The target is the valyl-tRNA synthetase tRNA-binding arm domain-containing protein from Oceanospirillaceae.

Target sequence: MEVDIRMPELKDKGQEIARIHEEVARLEDEIHRISNKLNNEGFISRVPAAMIEKEQKKRSAFLKKQEKLKEMLTTISG

Starting nanobody, numbered sequentially from its first residue: QVQLQESGGGLVQAGGSLRLSCAASGSIDDDYDVGWYRQAPGKEREFVAAIDGDGDIYYADSVKGRFTISRDNAKNTVYLQMNSLKPEDTAVYYCAVFDFDPVFPIYWGQGTQVTVSS

Computed backbone of the complex, before any changes:
């Protein structure tokens, strides 16, 4: 009895989509953690500007990575 | 909940050195920012040094080259090595731990007095 090649291909596509969704969710958690820090008056008022700028750059980089992954989901689904 | 206790303060002559320690009652996550602040009489508490969660280190201009911040996560301890001390370094020194995830975003110690005489 032969295994249908389409079955393995569909499973691989589903696994890749699930992996991308997990990374998007992980990035969303990181973005929320940074946003909470940047919205915290205690942190913002007490740390050097360079620390704040680093957090802002990290959030921007995570947002860009998350957007790229969401575009990959559109391509895979398309 | 984390409680912080500073030690190592005292009276020292100008040009001398002191090492401050800040012991934590609980584990300090490597991702937390840790720092030292100081408050001189009649002045507001000011930033001295910090280590962020990525290990980058920051100093106030007034202490660069003289003070060194470090942390030992195995001992739940943050250190401030203070060399070439000046009378203007006289202050109560406080350690701080910034926890960006929970109800208590900043944990402060009780402070340790550093007095630098001429």
């Amino acid at each position: 009895m032969e295994v249908d090649i389409r079955m393995p291909e569909l499973k691989d596509k589903g696994q890749e989509i699930a992996r991308i969704h997990e990374e998007v969710a992980r990035l969303e958690d990181e973005i929320h953690r940074i946003s909470n820090k940047l919205n915290n008056e205690g942190f913002i008022s007490r740390v050097p500007a360079a620390m704040i700028e680093k957090e802002q750059k990290k959030r921007s980089a995570f947002l860009k990575k998350q957007e790229k992954l969401k575009e990959m989901l559109t391509t895979i689904s398309g | 909940q984390v409680q912080l206790q500073e030690s190592g303060g005292g009276l020292v002559q100008a040009g001398g050195s002191l090492r401050l320690s800040c012991a934590a009652s609980g584990s300090i996550d490597d991702d937390y920012d840790v720092g030292w602040y100081r408050q001189a009489p009649g002045k507001e508490r000011e930033f001295v040094a910090a280590i962020d969660g990525d290990g980058d280190i920051y100093y106030a201009d007034s202490v660069k080259g003289r003070f060194t911040i470090s942390r030992d996560n195995a001992k739940n301890t943050v250190y401030l090595q203070m060399n070439s001390l000046k009378p203007e370094d006289t202050a109560v020194y406080y350690c701080a731990v910034f926890d960006f995830d929970p109800v208590f975003p900043i944990y402060w110690g009780q402070g340790t007095q550093v007095t630098v005489s001429s």

The structures and the verdicts on binding below are computed predictions; none of them has been measured.

Trial 1 makes four mutations in the parent: D to E at position 56, Y to H at 58, F to L at 100 and I to V at 106. The variant is predicted to bind far more weakly, and the parent stays. In the parent, D56 and Y58 sit in the second binding loop, D56 forming a salt bridge with target K54 and Y58 packing on A50 and M51. In the third loop, F100 packs on K37, and I106 on G42 and R46. The model finds no reliable way to dock the variant, so its new contacts cannot be read. D56E keeps its charge; losing the large ring at 58 may matter more.

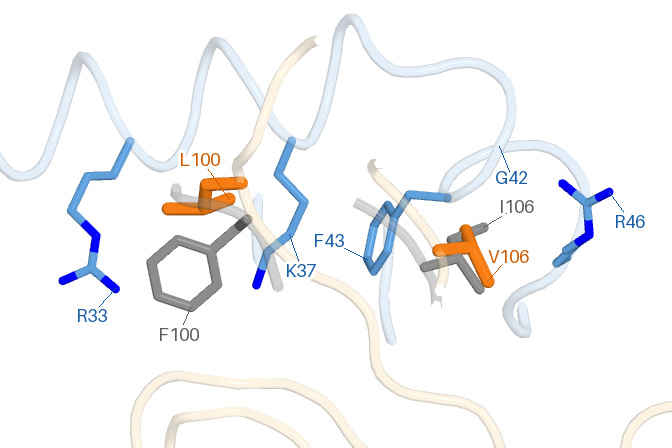
F100L and I106V near target residues R33, K37, G42, F43 and R46, with old side chains gray, new ones orange and target residues blue. Each close-up shows one of several predicted models, with close polar atoms joined by dashes; the discussion ignores those that don't recur across predictions.

Trial 2 combines D to N at position 31, Y to W at 58 and F to L at 104. The predicted effect is neutral, and the parent is kept. In the first loop, D31 has a salt bridge with target R33; N31 only rests against it. W58 keeps Y58's packing on A50 and M51 and adds K54. F104 has no lasting contact, and L104 just grazes N40. Perhaps the wider ring at 58 offsets the charge lost at 31, but the trial does not separate them.

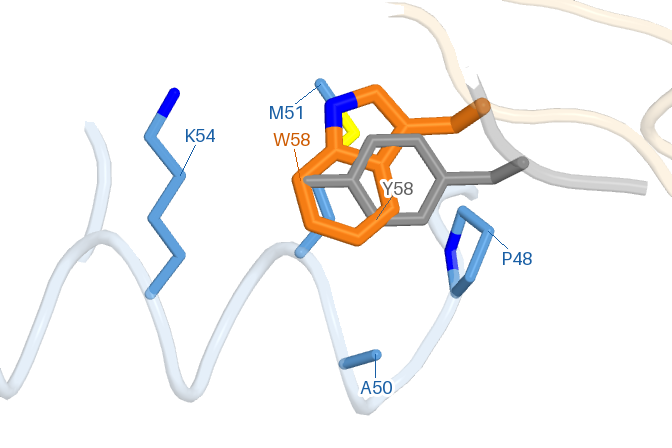
Y58W beside target residues P48, A50, M51 and K54.

Trial 3 changes D to G at position 52, Y to G at 58 and F to D at 100. The modelled interaction gets much weaker, so the parent is unchanged. D52, in the second loop, holds target K54 by a salt bridge, Y58 packs on A50 and M51, and F100 lies against K37. The variant has no trustworthy docked arrangement. Glycine has no side chain to offer either charge or packing, which probably hurts at both 52 and 58; the part played by D100 is unclear.

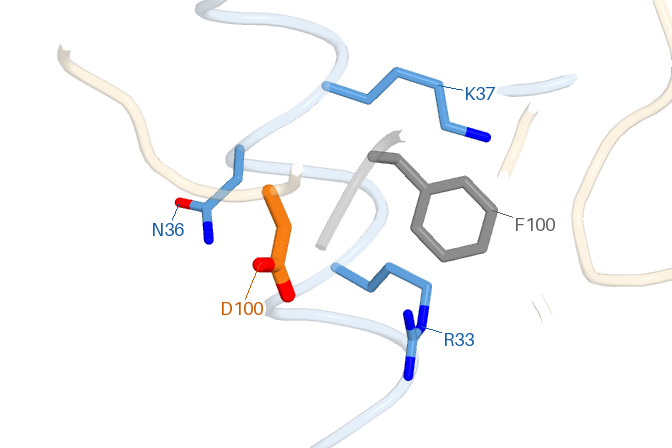
F100D near target residues R33, N36 and K37.

Trial 4 brings D to G at position 33, D to T at 52, F to R at 98 and F to L at 100. Together they are predicted to be severely harmful, and the parent stands. D33, in the first loop, pairs with target K37 and packs on M51, although it also sits near the like-charged E55. D52 pairs with K54, F98 packs on F43 and V47, and F100 packs on K37. Again the model cannot place the variant dependably. Two acids facing lysines are gone, a likely cost, and arginine replaces a greasy ring at 98.

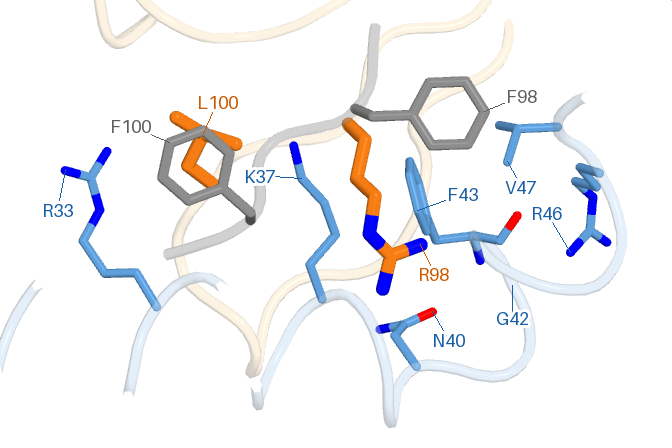
F98R and F100L, laid onto the earlier design's pose, near target residues R33, K37, N40, G42, F43, R46 and V47.

Trial 5 tests D to E at position 54, F to Y at 100 and P to S at 105. Predicted affinity is essentially unchanged, and the parent is retained. E54 keeps D54's salt bridges with target K54 and K58, though its packing moves from K54 to K58. Y100 still packs on K37. P105 has only a glancing contact with N40, which S105 loses. Elsewhere Y58 gains P48, while A50 loses M51 and I106 loses G42. The mutations at 54 and 100 preserve charge and aromaticity respectively, which may be why little changes.

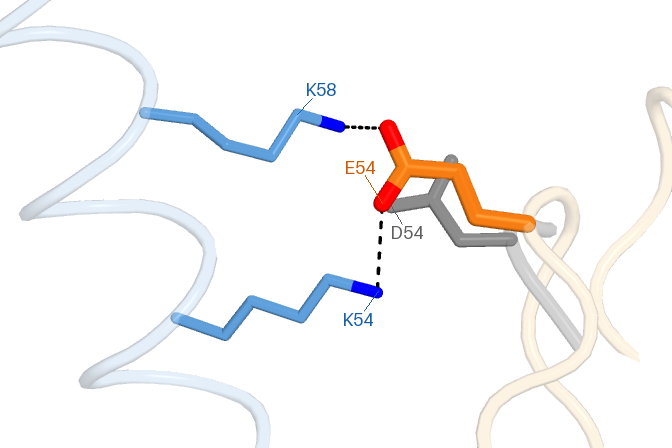
D54E facing target residues K54 and K58.

Trial 6 introduces A to L at position 50, D to G at 52, D to S at 56 and F to Y at 100. It is expected to reduce affinity greatly, so the parent remains. L50 packs on target M51 as A50 does, and Y100 keeps F100's packing on K37. The losses lie elsewhere: G52 has no contact in place of D52's salt bridge with K54, S56 only brushes the lysine that D56 pairs with, and D54 stops packing on it. Removing two negative charges around K54 is the likeliest problem.

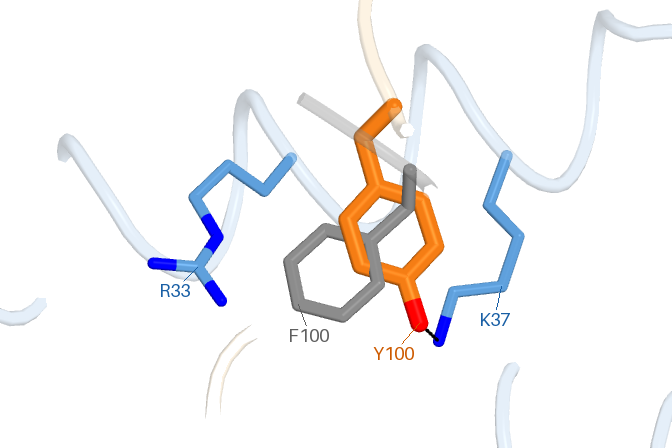
F100Y near target residues R33 and K37.

Trial 7 replaces D with I at position 33, A with W at 50 and F with L at 100. The predicted effect is strongly negative, and the parent is not replaced. In the parent, D33 pairs with target K37 and packs on M51, A50 also packs on M51, and F100 packs on K37. No dependable pose emerges for the variant. Isoleucine cannot supply the charge that D33 offers K37, a plausible reason for the loss, but the bulky W50 arrives in the same trial and could contribute.

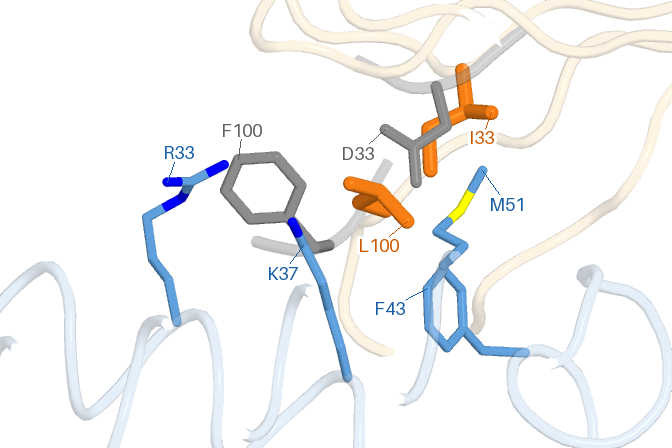
D33I and F100L near target residues R33, K37, F43 and M51.

Trial 8 carries D to W at position 31, F to L at 104 and P to N at 105. This variant is predicted to bind more tightly and becomes the new parent, carrying all three mutations forward. W31 packs on target R33, where D31 had a salt bridge. L104 packs on N40, G42 and F43, where F104 had no steady contact. N105 loses P105's faint touch on N40. The backbone of P102 gains an H-bond to N36, while A50 loses M51 and F98 loses V47. The new greasy packing by L104 may help, but F104L also appeared in trial 2 without a gain, so the credit stays shared.

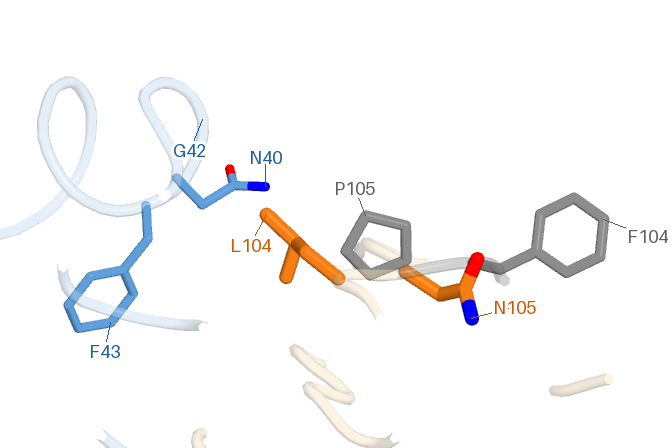
F104L and P105N near target residues N40, G42 and F43, with the old binder laid onto the new pose.

Trial 9, starting from this new parent, changes W to N at position 31, Y to W at 58 and I to T at 106. The modelled interaction gets weaker, and the parent holds. N31 has no steady contact, whereas W31 packs on target R33. W58 trades Y58's contact with P48 for one with K54, keeping A50 and M51. T106 only skims R46, on which I106 packs. F98 gains R46, but the P102 backbone H-bond to N36 disappears. The smaller, more polar threonine is one plausible weakness; the trial cannot isolate it.

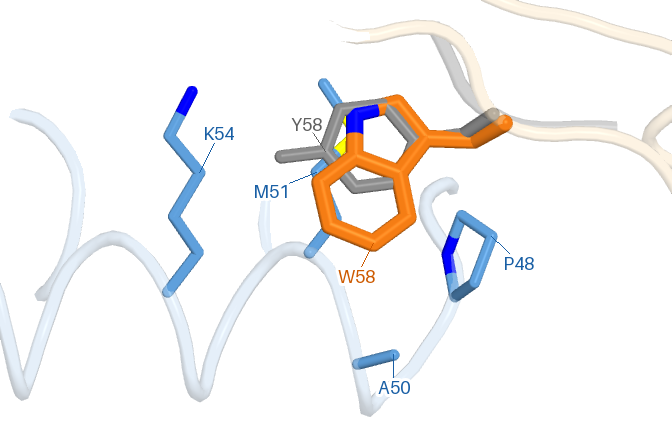
Y58W beside target residues P48, A50, M51 and K54.

Trial 10 makes D to Y at position 33, A to V at 50, D to P at 54 and L to V at 104. It is predicted to be very harmful, and the parent is kept. Y33 forms H-bonds to target K37 and E55 and packs on F43 and M51, yet D33's salt bridge with K37 is gone. V50 packs on M51, which A50 hardly reached. P54 merely touches K54, losing D54's salt bridges with K54 and K58. V104 keeps N40 but not G42 or F43, and the P102 backbone H-bond to N36 is lost. The lost negative charges probably outweigh Y33's new contacts.

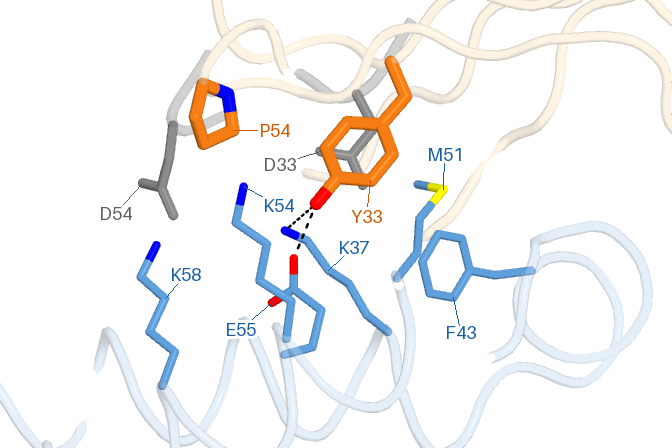
D33Y and D54P near target residues K37, F43, M51, K54, E55 and K58.

Trial 11 puts Y for D at position 52, E for P at 102 and K for I at 106. Affinity is expected to fall sharply, so the parent survives. The whole binder shifts on the target. Y52 packs on M51 and K54 and H-bonds to E55, but D52's salt bridge with K54 is lost. E102 and K106 have no steady contacts, ending the P102 backbone H-bond to N36 and I106's packing on R46. D33 also loses K37 and M51, and Y37 its H-bond to the backbone of R46. New contacts appear too: E44 pairs with R46, F47 packs on M51 and Y58 on K54. A positive K106 is a poor match for R46, a possible factor.

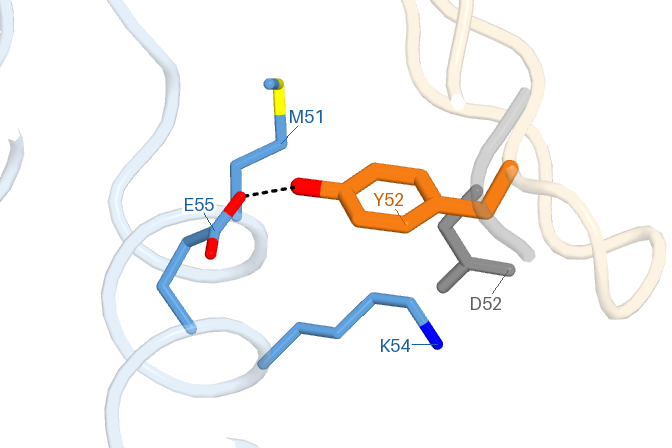
D52Y near target residues M51, K54 and E55, with the old binder laid onto the new pose.

Trial 12 has D to K at position 52, D to P at 54 and D to S at 101. The variant is predicted to bind far more weakly, leaving the parent in place. D52 pairs with target K54, and D54 with both K54 and K58; D101, in the third loop, has no steady contact. The model gives no credible docking for the variant. K52 would bring a positive charge towards a lysine, and P54 has no charge at all, so electrostatics likely explain much of the loss.

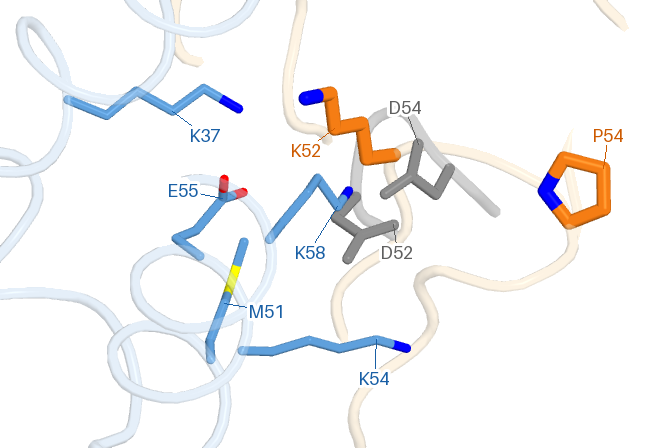
D52K and D54P near target residues K37, M51, K54, E55 and K58.

Trial 13 joins D to H at position 52, D to T at 56, Y to L at 58 and F to Y at 98. The predicted effect is strongly negative, and the parent does not change. D52 and D56 both pair with target K54, Y58 packs on P48, A50 and M51, and F98 packs on F43. The variant's docking is too uncertain to interpret. Two acids opposite K54 are removed and leucine lacks the aromatic ring at 58; either could plausibly weaken the interface.

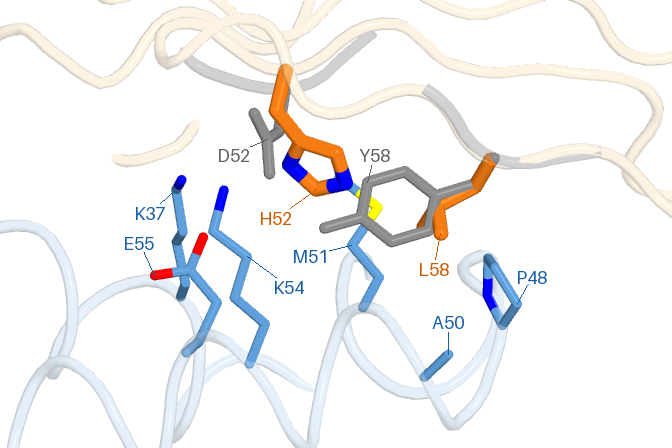
Y58L and D52H, laid onto the earlier design's pose, near target residues K37, P48, A50, M51, K54 and E55.

Trial 14 contains D to E at position 52, D to R at 54, Y to R at 58 and F to Y at 100. The modelled interaction becomes much weaker, and the parent is retained. D52 and D54 hold target K54, D54 also holds K58, Y58 packs on P48, A50 and M51, and F100 packs on K37 and F43. No pose can be trusted after the change. E52 keeps its charge, but R54 and R58 add positive charge near the target's lysines, a probable source of repulsion.

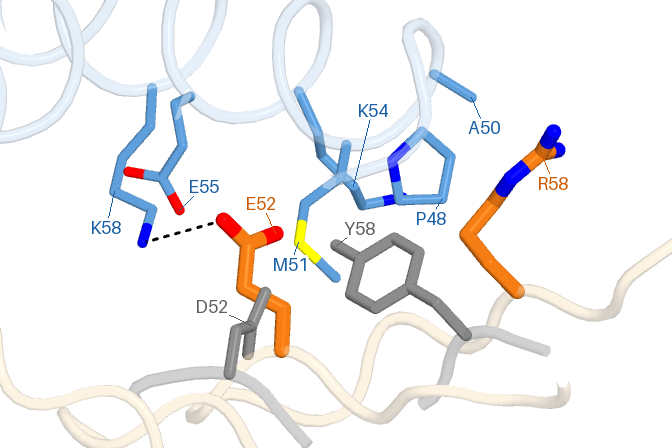
Y58R and D52E near target residues P48, A50, M51, K54, E55 and K58.

Trial 15 makes W to N at position 31, Y to W at 58, F to D at 100 and P to G at 102. The combination is expected to enhance affinity; it becomes the parent, with all four mutations carried forward. N31 gives up W31's packing on target R33. W58 loses P48 but gains K54, still covering A50 and M51. D100 exchanges F100's packing on K37 and F43 for packing on R33 and an H-bond to N36. G102 preserves the backbone H-bond to N36. L104 gains N36 and K37 but loses G42, and I106 loses R46. An acid suits the neighborhood of positive R33, although the gain belongs to the set.

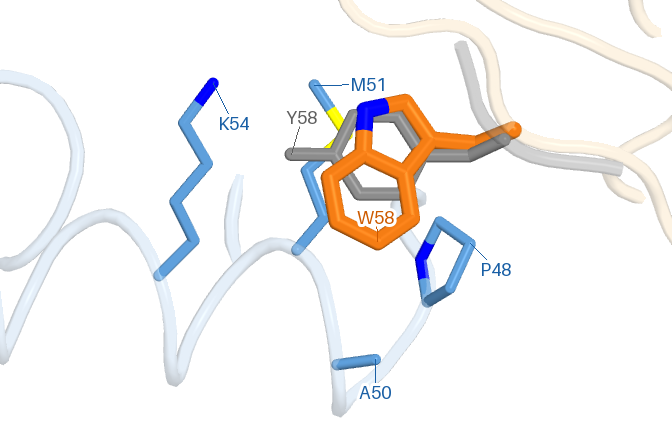
Y58W beside target residues P48, A50, M51 and K54.

Trial 16 applies G to S at position 53, D to N at 100, L to F at 104 and I to T at 106 to the latest parent. It is predicted to bind more weakly, and the parent stays. S53 lightly touches target K37 and K58, where G53 had no steady contact. N100 still packs on R33 and H-bonds to its backbone, but loses D100's H-bond to N36. F104 keeps all of L104's contacts: N36, K37, N40 and F43. T106 loses I106's packing on G42. Lost charge at 100 and lost greasy surface at 106 are both plausible causes.

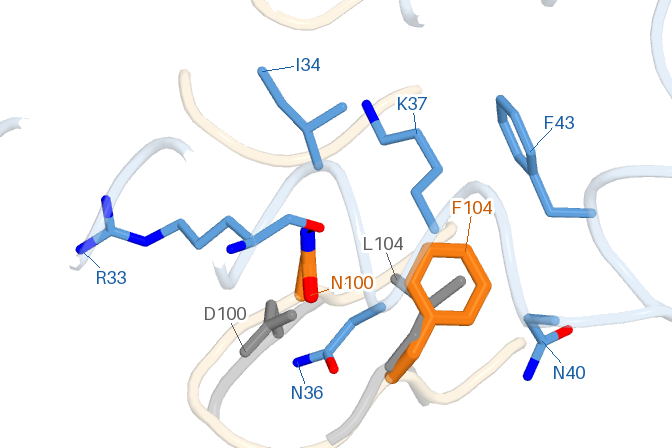
L104F and D100N near target residues R33, I34, N36, K37, N40 and F43.

Trial 17 swaps D for N at position 52, W for E at 58, F for L at 98 and D for T at 100. These are predicted to be highly damaging together, so the parent is untouched. D52 pairs with target K54, W58 packs on A50, M51 and K54, F98 packs on F43, and D100 packs on R33 and H-bonds to N36. The variant yields no convincing pose. E58 may add a charge near K54, but it lacks the broad ring that covers A50 and M51, while N52 loses its charge.

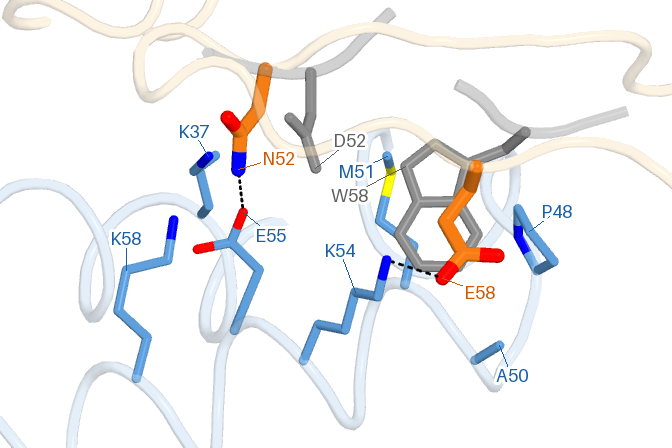
W58E and D52N near target residues K37, P48, A50, M51, K54, E55 and K58.

Trial 18 takes D to R at position 33, W to Y at 58 and L to S at 104. Predicted affinity drops by a large margin, and the parent remains. R33 of the binder forms a salt bridge with target E55 and packs on K37, F43 and M51, but now faces K37 with like charge. Y58 regains P48 and loses K54. S104 keeps only N40 of L104's four contacts. F98 exchanges F43 for V47, I106 gains R46, and the H-bonds to N36 from D100 and the G102 backbone vanish. Repulsion at K37 and the small, polar S104 are likely contributors.

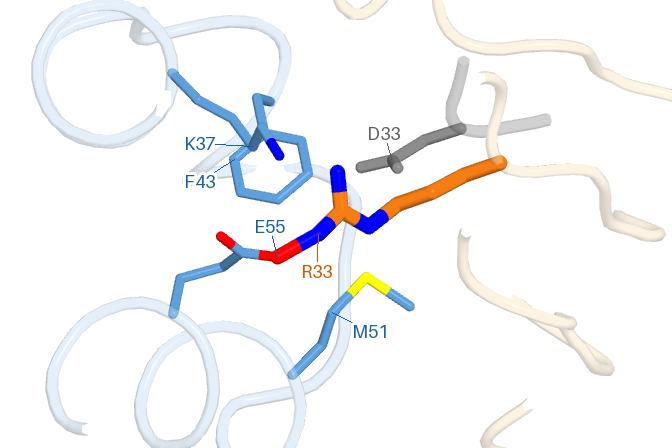
D33R near target residues K37, F43, M51 and E55.

The best design overall is the parent that emerged from trial 15. It differs from the start by D31N, Y58W, F100D, P102G, F104L and P105N, and is predicted to bind more tightly than the start, with moderate confidence in its modelled interface.

Best design: QVQLQESGGGLVQAGGSLRLSCAASGSIDDNYDVGWYRQAPGKEREFVAAIDGDGDIWYADSVKGRFTISRDNAKNTVYLQMNSLKPEDTAVYYCAVFDDDGVLNIYWGQGTQVTVSS

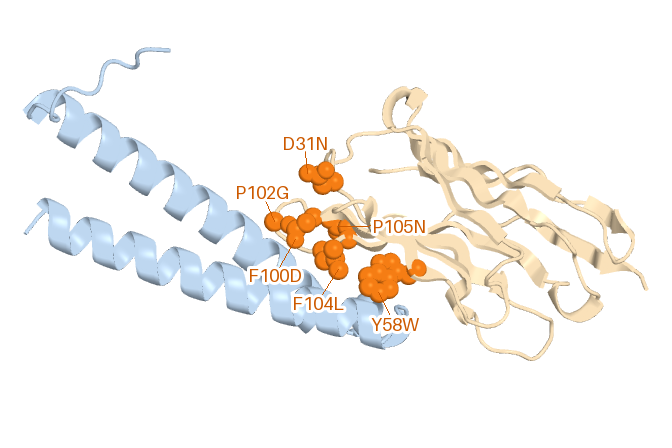
The whole complex, with the target pale blue, the binder pale orange and the side chains that differ from the start as orange spheres.

This target presents lysines and an arginine beside small greasy patches, and the predictions favor a binder that answers both. Aspartates at 33, 52, 54 and 56 carry the charged side, facing K37, K54 and K58. Every replacement at 33, 52 or 56 falls in a much weaker variant, even glutamate at 52 and 56, though always alongside other mutations. At 54, glutamate is tolerated in one combination, while proline and arginine appear only in much weaker ones.

Position 58 favors a large aromatic ring over A50 and M51. Tryptophan is in the best design, but its record across combinations is mixed; histidine, glycine, leucine, arginine and glutamate occur only in much weaker variants. Phenylalanine is the safest choice at 98, and isoleucine at 106, where valine, threonine and lysine all accompany losses. Leucine at 104 gives useful packing around N40 and F43, and the smaller valine and serine lose much of it.

Position 100 depends on its surroundings: aspartate near R33 belongs to the best design, yet also to a failed combination. Position 31 is similarly unsettled, since both tryptophan and asparagine occur in improved designs. Glycine at 102 is compatible with the backbone H-bond to N36.

Above all, the predictions favor avoiding added positive charge at 33, 52, 54, 58, 98 and 106, and keeping the acids around K54 together. Because the mutations were always made in groups, each of these preferences is a guide, not an isolated effect.